Nanobody replacements against a bacterial anti-sigma factor antagonist

Target, a bacterial anti-sigma factor antagonist: MAFNIESEIINNAAKLTLIGELDGGTAPLFKEKIEEVAQAEISKLVLMMDQLEYMSSAGLRILVFAKQKMGSGVEIFLVGTQEMVNDTIEQTGLHHSFHLVESYDFHS

Starting nanobody, numbered sequentially along its chain: QVQLQESGGGLVQAGGSLRLSCAASGSIDDDDLAGWYRQAPGKQREFVAISSDKLKIYAGSVKGRFTISRDNAKNTVYLQMNSLEPEDTAVYYCNVIGDKGSYWGQGTQVTVSA

Structure prediction before any mutation:
């Protein structure tokens, strides 16, 4: 499946929707979107990952880049991670720095 | 191809300290993730700590006792382990996640006696 990433600002949250496979060839697209939304005044970064089928080590590095770029004032949510992607995140211990949740309510 | 070699393990009494080192054969970039994992006998390998240039993350069981650090000029990652407990006994593995993949060391044994 081809990788696609879409972004939207909803109130104080940046919503990024990740679709397909995130690997070394597509990680730069993810990084560019992180850099773009980091210029907005947001308090939350919400990654919709229910359609992300694969994530390599390159993707893990961009997650850490996002945490560093956004700083301590921005909470980062990983929403709907599929089993293989979730296992990858947890095996590296990175789940300790992110909110792994099944859903996110942008309007509460 | 990056190769990792851990050192600094050994036998120590409970309450003591050890400093583990992980020498990389190649450069560790600021964006590379460097971490420590451990495997106790009969258990699965578990996360201990991971770092980048500005971020350090610890497992709850070691937070406040262990400190990860790195010296990119020396291509070396460190784990300072204080207030060691018998449950810290394990083989400790260094891991680096870079642009081209993930690399693991051979491990160094840490044994904490009561």
């Amino acid at each position: 499946m081809a990788f696609n990433i879409e972004s939207e600002i909803i109130n104080n949250a940046a919503k990024l929707t990740l679709i397909g496979e995130l690997d070394g060839g597509t990680a730069p697209l993810f990084k560019e979107k992180i850099e773009e939304v980091a210029q907005a005044e947001i308090s939350k970064l919400v990654l919709m990952m229910d359609q992300l089928e694969y994530m390599s080590s390159a993707g893990l590095r961009i997650l850490v880049f996002a945490k560093q770029k956004m700083g301590s004032g921005v909470e980062i949510f990983l929403v709907g991670t599929q089993e293989m992607v979730n296992d990858t995140i947890e095996q590296t211990g990175l789940h300790h720095s992110f909110h792994l949740v099944e859903s996110y309510d942008f309007h509460s | 191809q990056v190769q990792l070699q851990e050192s600094g393990g050994g036998l120590v009494q409970a309450g003591g300290s050890l400093r583990l080192s992980c020498a990389a054969s190649g450069s560790i970039d600021d964006d590379d993730l460097a971490g420590w994992y451990r495997q106790a006998p009969g258990k699965q390998r578990e996360f201990v700590a991971i770092s980048s240039d500005k971020l350090k993350i610890y497992a709850g069981s070691v937070k406040g006792r262990f400190t990860i650090s790195r010296d990119n000029a020396k291509n070396t990652v460190y784990l300072q382990m204080n207030s060691l407990e018998p449950e810290d006994t394990a083989v400790y593995y260094c891991n680096v996640i870079g642009d081209k993949g993930s690399y693991w060391g051979q491990g160094t044994q840490v044994t904490v006696s009561a």

All structures and effects described here come from computation, and none was measured by experiment.

Step 1. Q: The binder's L33 (CDR1) rests against target R61 and V64, S52 (CDR2) hydrogen-bonds to target Q68, and D99 (CDR3) forms a salt bridge with R61. Do L33I, S52K and D99N together improve or worsen predicted binding?
A: They worsen it, and the variant cannot be placed reliably. Removing a negative charge and adding a positive one near an arginine may be unfavorable, though no single replacement can be blamed. The starting design remains the parent sequence, the best so far and the basis for the next step.

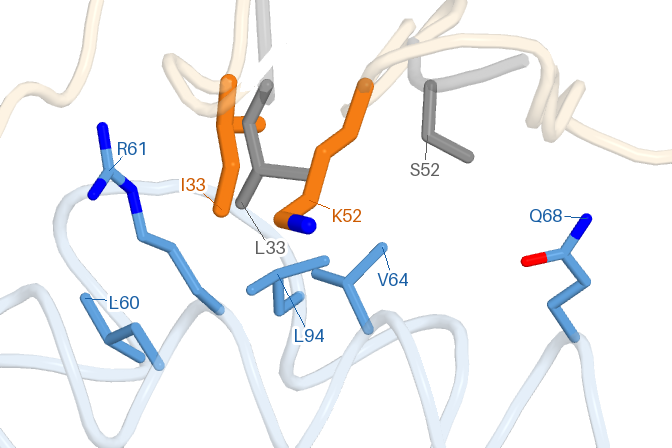
L33I and S52K near target R61, V64 and Q68, with old side chains gray, new ones orange and target residues blue. Throughout, dashed lines are the polar contacts of just the one model drawn; only those that persist from model to model count as bonds in the text.

Step 2. Q: The binder's K54 (CDR2) lies against target Q68 and makes a backbone hydrogen bond to it. In CDR3, I97 contacts target S57, which G101 only grazes. Relative to the parent sequence, is the K54Q, I97S, G101H variant predicted to bind more tightly or more loosely?
A: More loosely, with no dependable pose, so it is dropped. Serine may offer too little packing surface at 97, but the three effects cannot be separated.

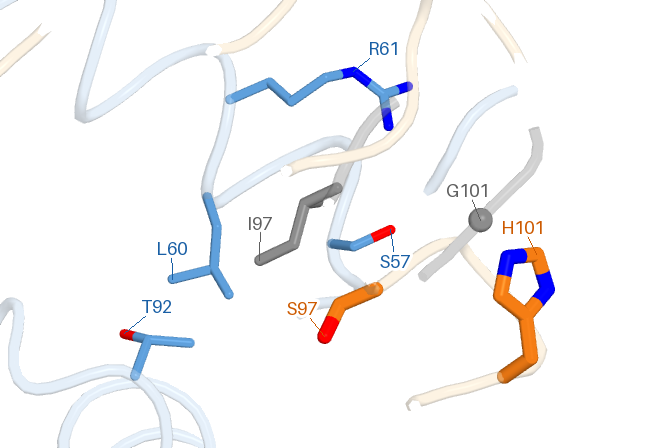
I97S and G101H beside target S57, L60, R61 and T92.

Step 3. Q: The binder's L33 sits against target R61 and V64. What would you expect L33V to do to binding strength, if anything?
A: Probably weaken it. The model finds no convincing placement, and leucine stays. Valine is also hydrophobic, but is shorter and branches next to the backbone, so it may fit this helical surface less well.

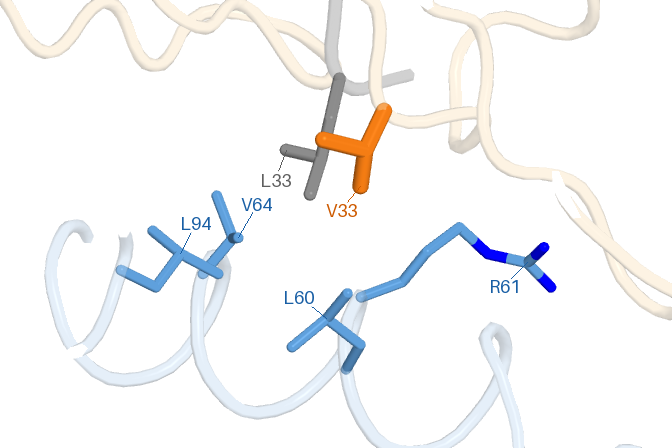
L33V facing target L60, R61, V64 and L94.

Step 4. Q: The binder's L33 contacts target R61 and V64, K54 engages target Q68, and G98 (CDR3) brushes target S57 and R61. What do L33Q, K54R and G98Q do to predicted affinity?
A: They lower it, leaving the pose uncertain and the parent sequence unchanged. A polar amide at 33 may be a poor partner for V64, although the other replacements could also contribute.

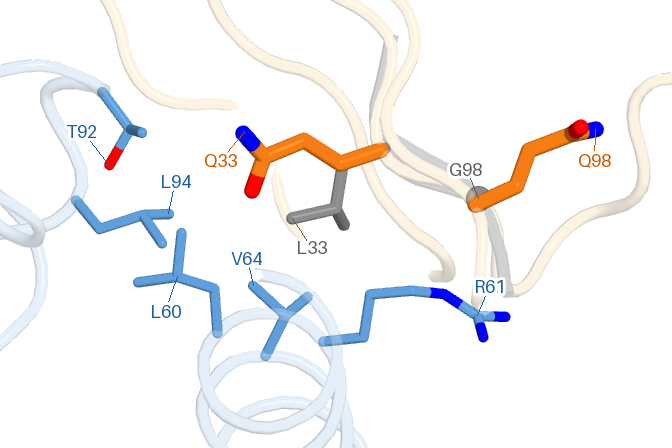
L33Q and G98Q, overlaid on the earlier pose, near target L60, R61, V64 and T92.

Step 5. Q: The binder's A59, at the end of CDR2, has no lasting contact with the target. Is A59S likely to hurt the interaction?
A: No, it probably stays about the same. Serine makes no consistent contact either, so its hydroxyl presumably has nothing on the target to bond with. The replacement is not kept.

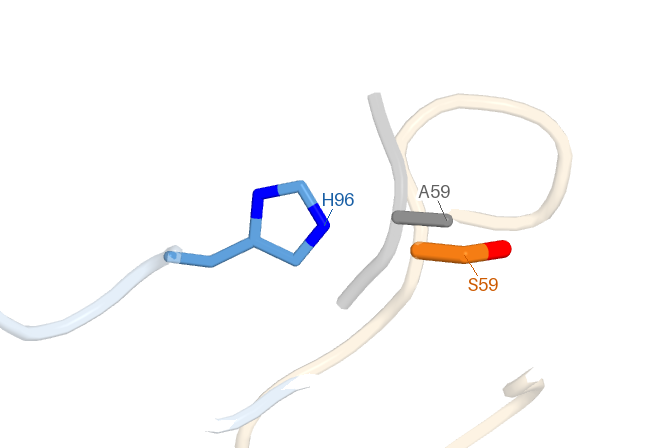
A59S with target H96.

Step 6. Q: The binder's S52 hydrogen-bonds to target Q68, G98 skims target S57 and R61, and D99 pairs with the charge of R61. Do S52W, G98Y and D99E improve or worsen predicted binding?
A: They worsen it, and no trustworthy complex emerges. D99E preserves the charge, but two large rings replacing tiny residues may crowd the interface. The parent sequence stands.

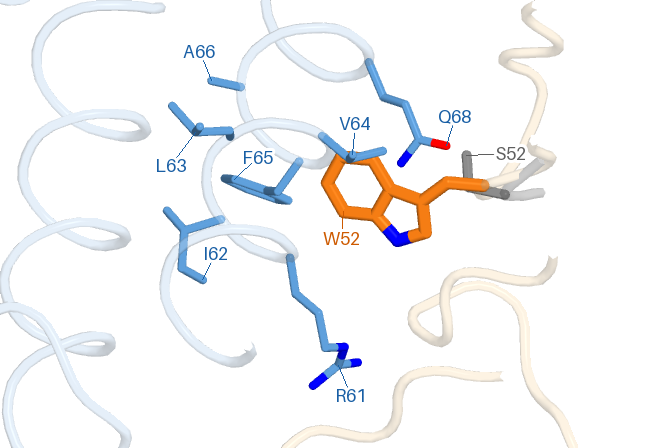
S52W, overlaid on the earlier pose, beside the target helix from R61 to Q68.

Step 7. Q: The binder's L33 leans on target R61 and V64, while D53 (CDR2) scarcely reaches target Q68. Is the L33P, D53E variant a tighter or a looser binder in the model?
A: Neither; predicted affinity roughly matches the parent sequence, which is retained. P33 keeps both contacts, and the longer E53 lies against Q68. New backbone hydrogen bonds link binder S52 to Q68 and binder G101 to target S57. Proline's nonpolar ring may stand in for leucine, or the added contacts may offset a loss.

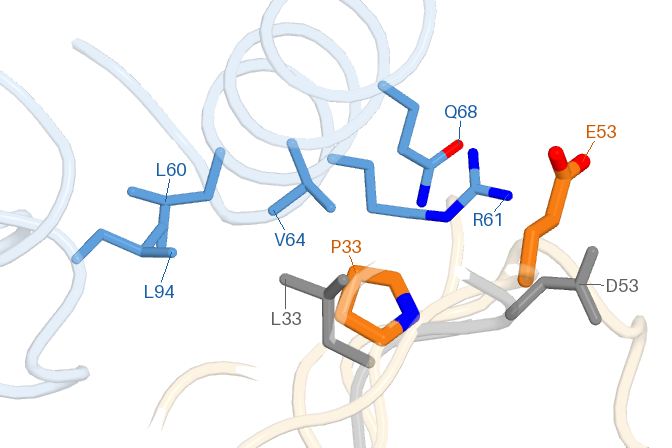
L33P and D53E near target R61, V64 and Q68.

Step 8. Q: The binder's D31 (CDR1) makes a backbone hydrogen bond with target R61, and G98 and G101 both lightly touch target S57. What would you expect D31E, G98L and G101A to do to binding strength?
A: Probably weaken it. The variant has no clear placement and is set aside. Replacing two glycines could restrict the shapes open to CDR3, and the effect of D31E itself cannot be read from this combination.

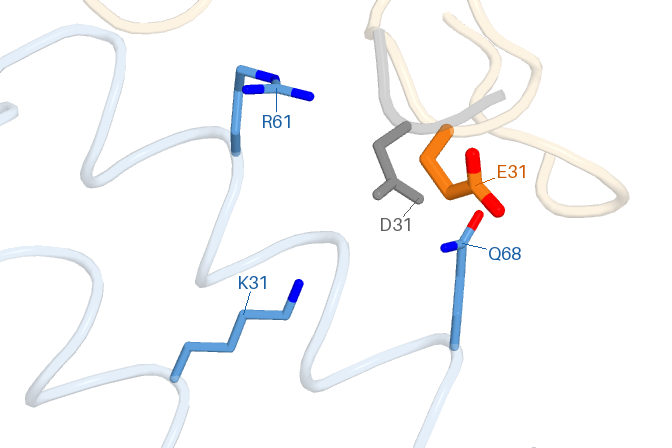
D31E, overlaid on the earlier pose, with target K31, R61 and Q68.

Step 9. Q: The binder's L33 covers part of target R61 and V64. What does L33A do to predicted affinity?
A: It lowers it, and the binding geometry becomes uncertain. A lone methyl group probably covers too little of this patch, so leucine stays.

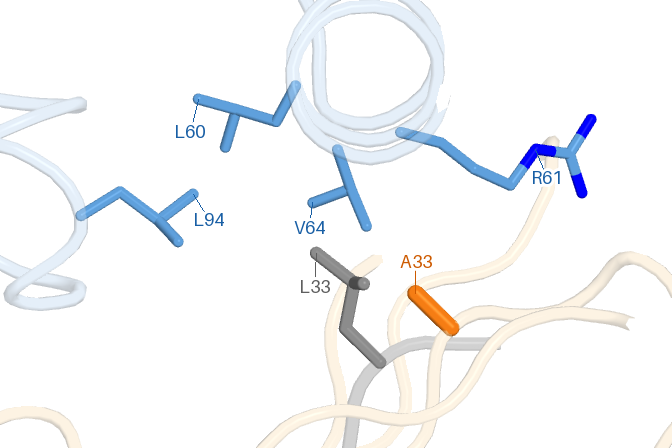
L33A opposite target L60, R61, V64 and L94.

Step 10. Q: The binder's S52 hydrogen-bonds to target Q68, and D53 just reaches the same residue. Are S52W and D53L likely to hurt the interaction?
A: Yes, they likely do, and the model settles on no reliable pose. Two larger, hydrophobic side chains may suit the amide of Q68 poorly. Neither is carried forward.

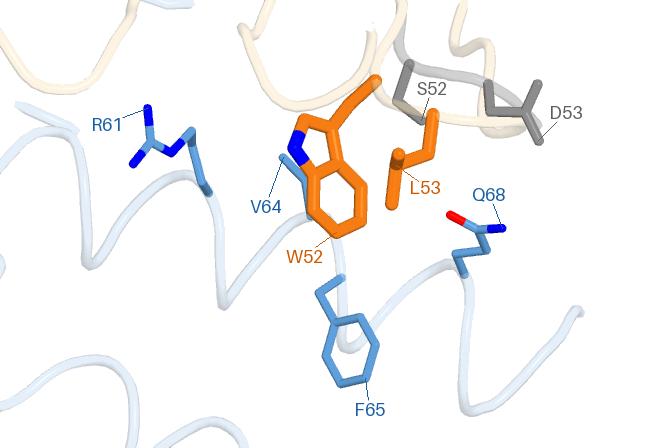
S52W and D53L near target R61, V64, F65 and Q68.

Step 11. Q: In the binder's CDR2, L55 rests on target K67 and K56 has no persistent contact. In CDR3, I97 meets target S57. Do L55N, K56T and I97Y improve or worsen predicted binding?
A: They improve it, and this variant becomes the parent sequence. N55 lies against target F65 and Q68, and T56 hydrogen-bonds to Q68 through both backbone and side chain. Y97 spans target S57, L60, T88 and T92. Elsewhere, binder D31 gains packing with R61, binder I57 meets K67, and binder D99 hydrogen-bonds to target S57. A broad ring and polar partners for Q68 plausibly both help, but their shares are unknown.

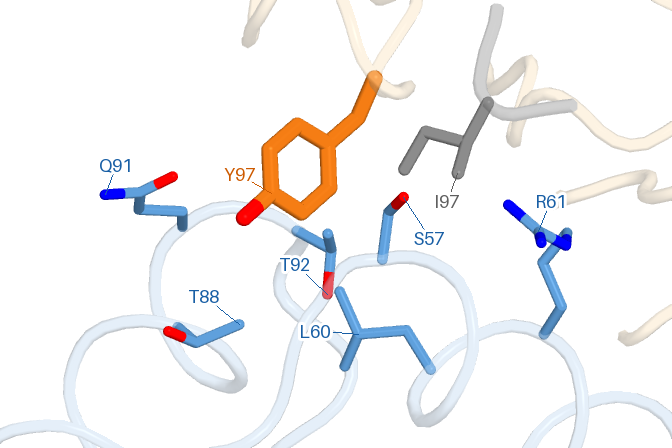
I97Y among target S57, L60, T88, Q91 and T92.

Step 12. Q: The binder's L33 now sits against target L60 and R61. Relative to the parent sequence, is the L33W variant predicted to bind more tightly or more loosely?
A: Far more loosely, with no credible pose, so it is discarded. Tryptophan's double ring is probably too large for the space leucine occupies.

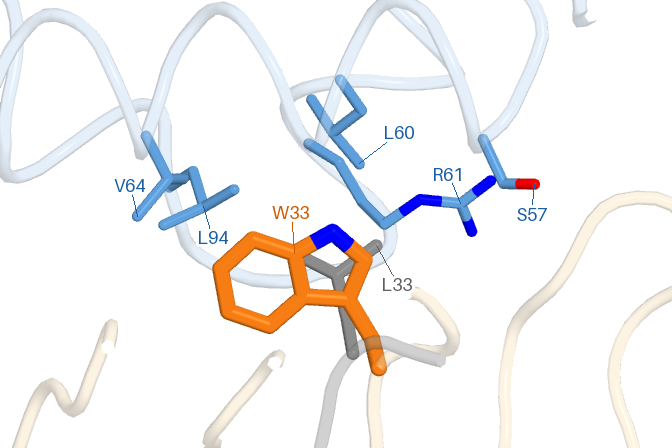
L33W beside target L60, R61, V64 and L94.

Step 13. Q: The binder's L33 contacts target L60 and R61, and S52 now only brushes R61. What would you expect L33F and S52A to do to binding strength?
A: Probably weaken it. The placement is again uncertain, and both are dropped. An aromatic ring may crowd position 33, consistent with L33W, though losing the serine hydroxyl could matter too.

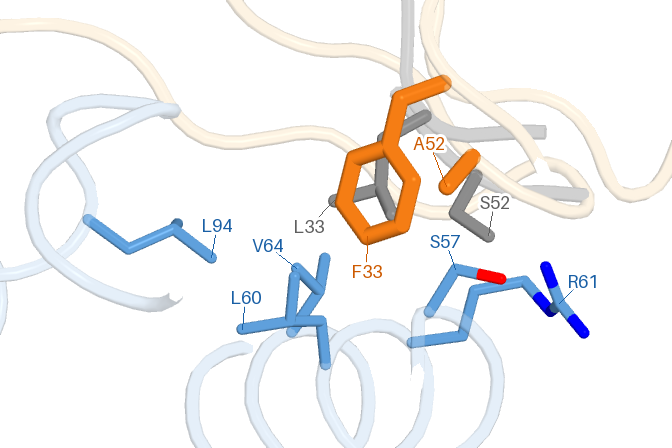
L33F and S52A near target L60, R61 and V64.

Step 14. Q: The binder's D31 holds target R61 through packing, a backbone hydrogen bond and a salt bridge, while K54 now hardly reaches target Q68. What do D31E and K54G do to predicted affinity?
A: They raise it, and both enter the parent sequence. Yet E31 keeps only the packing against R61, G54 still just grazes Q68, and binder D99 loses its hydrogen bond to target S57. The contacts do not explain the gain. Glycine might ease the CDR2 turn, but neither replacement is tested alone.

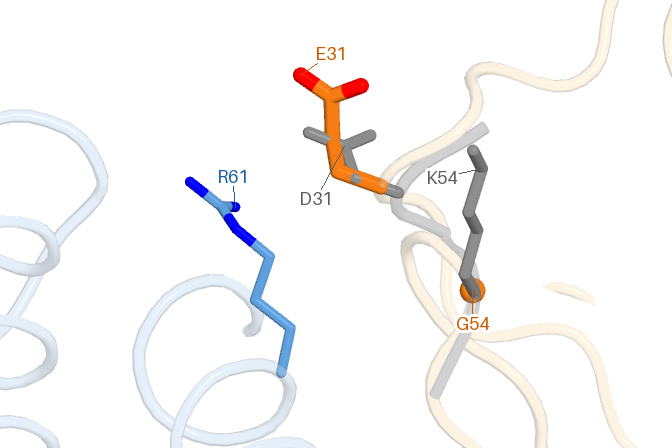
D31E and K54G with target R61.

Step 15. Q: The binder's G98 makes only glancing contact with target S57. Is G98F likely to hurt the interaction?
A: Yes, it likely does, and it is not kept. F98 finds no lasting partner. Binder Y37 shifts its packing from target T92 to G93, binder F47 leaves G93, and binder N55 leaves target V64. New hydrogen bonds, from N55 to target Q68 and from binder S102 to the backbone of target Q91, apparently do not compensate. The bulky ring may disturb how the binder sits.

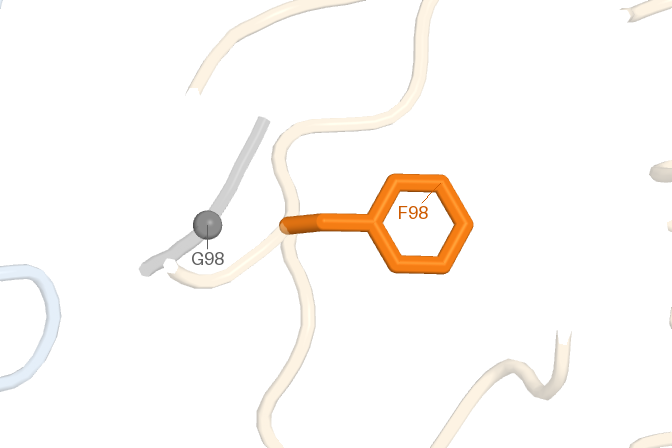
G98F, with the old binder overlaid on the new pose and no target residue near enough to draw.

Step 16. Q: The binder's G98 still only skims target S57. Does G98N improve or worsen predicted binding?
A: It improves it, and joins the parent sequence. N98 touches S57 just as lightly, while binder F47, in the framework, gains contact with target L94. The benefit is probably indirect: a small polar residue may steady CDR3 without the disruption of a large ring.

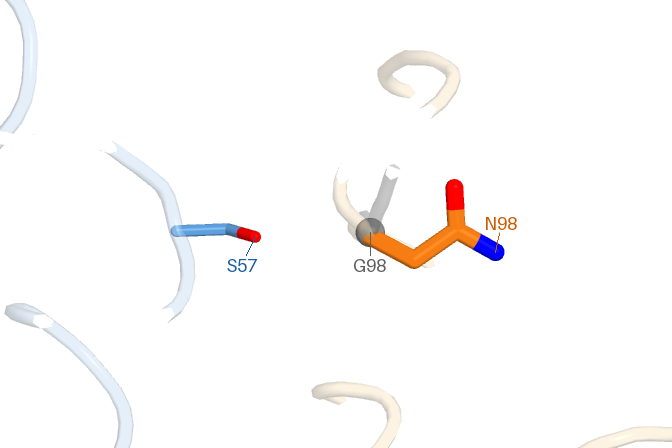
G98N near target S57.

Step 17. Q: The binder's N55 lies against target V64, F65 and Q68. Its Y97 contacts target S57, L60 and T92 and hydrogen-bonds to target Q91. Is the N55L, Y97H variant a tighter or a looser binder in the model?
A: Far looser, so the parent sequence stays. L55 retains only F65, and H97 keeps L60 and T92 but loses S57 and the Q91 bond. Binder F47 also loses target L94, and binder I57 loses target F98. New contacts from binder Y37 to target G93, and from binder I50 to V64 and L94, apparently fall short. Histidine's shorter reach and leucine's lack of a polar group may both contribute.

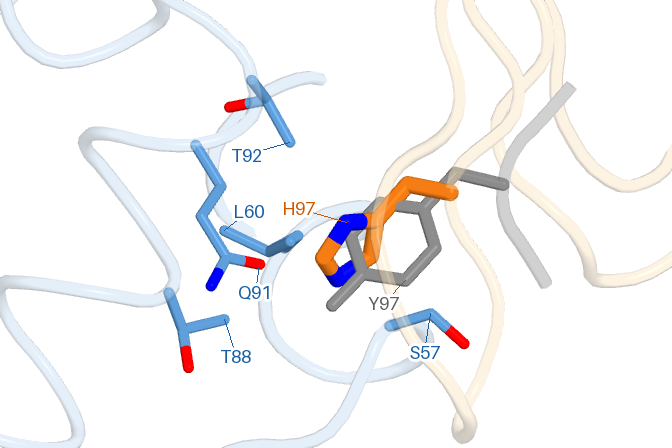
Y97H among target S57, L60, T88, Q91 and T92.

The best design is the one from step 16, carrying D31E, K54G, L55N, K56T, I97Y and G98N. It is predicted to bind far better than the starting nanobody, with moderate confidence in the modelled interface.

Final sequence: QVQLQESGGGLVQAGGSLRLSCAASGSIDDEDLAGWYRQAPGKQREFVAISSDGNTIYAGSVKGRFTISRDNAKNTVYLQMNSLEPEDTAVYYCNVYNDKGSYWGQGTQVTVSA

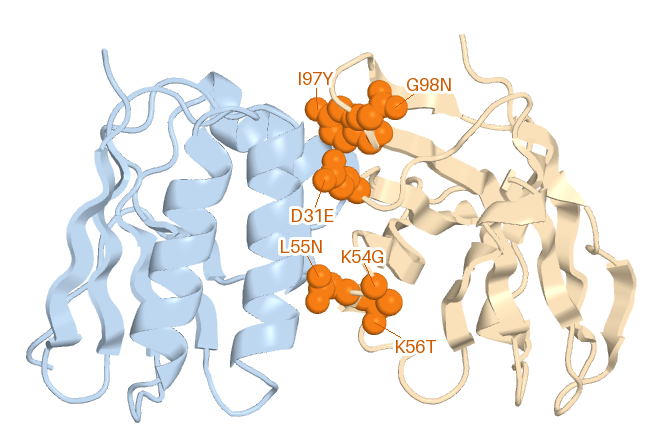
The whole final complex, with the target pale blue, the binder pale orange and side chains that differ from the start as orange spheres.

For this target, the predictions favor a binder that covers the helix from S57 to Q68 and the neighboring patch around Q91 to L94. Binder position 97 bridges the two, and tyrosine suits it, with a ring for packing and a hydroxyl that can reach Q91. Position 33 does best with a medium-sized nonpolar side chain against target L60 and R61: leucine is retained, and proline is tolerated alongside D53E. Near target Q68, the favored combination is small and polar, N55 and T56, with glycine at 54. Binder E31 rests on R61, Y37 and F47 cover target T92 to L94, I57 meets target V64, K67 and F98, and D99 makes a backbone hydrogen bond to target S57. Position 98 prefers asparagine despite little direct contact.

The predictions argue against valine, alanine or tryptophan at binder position 33, phenylalanine at 98, and replacing N55 and Y97 together with leucine and histidine. Large residues at 52 also fare poorly, though only ever in combination with other replacements. Salt bridges to target R61 appear dispensable, since the best design has none.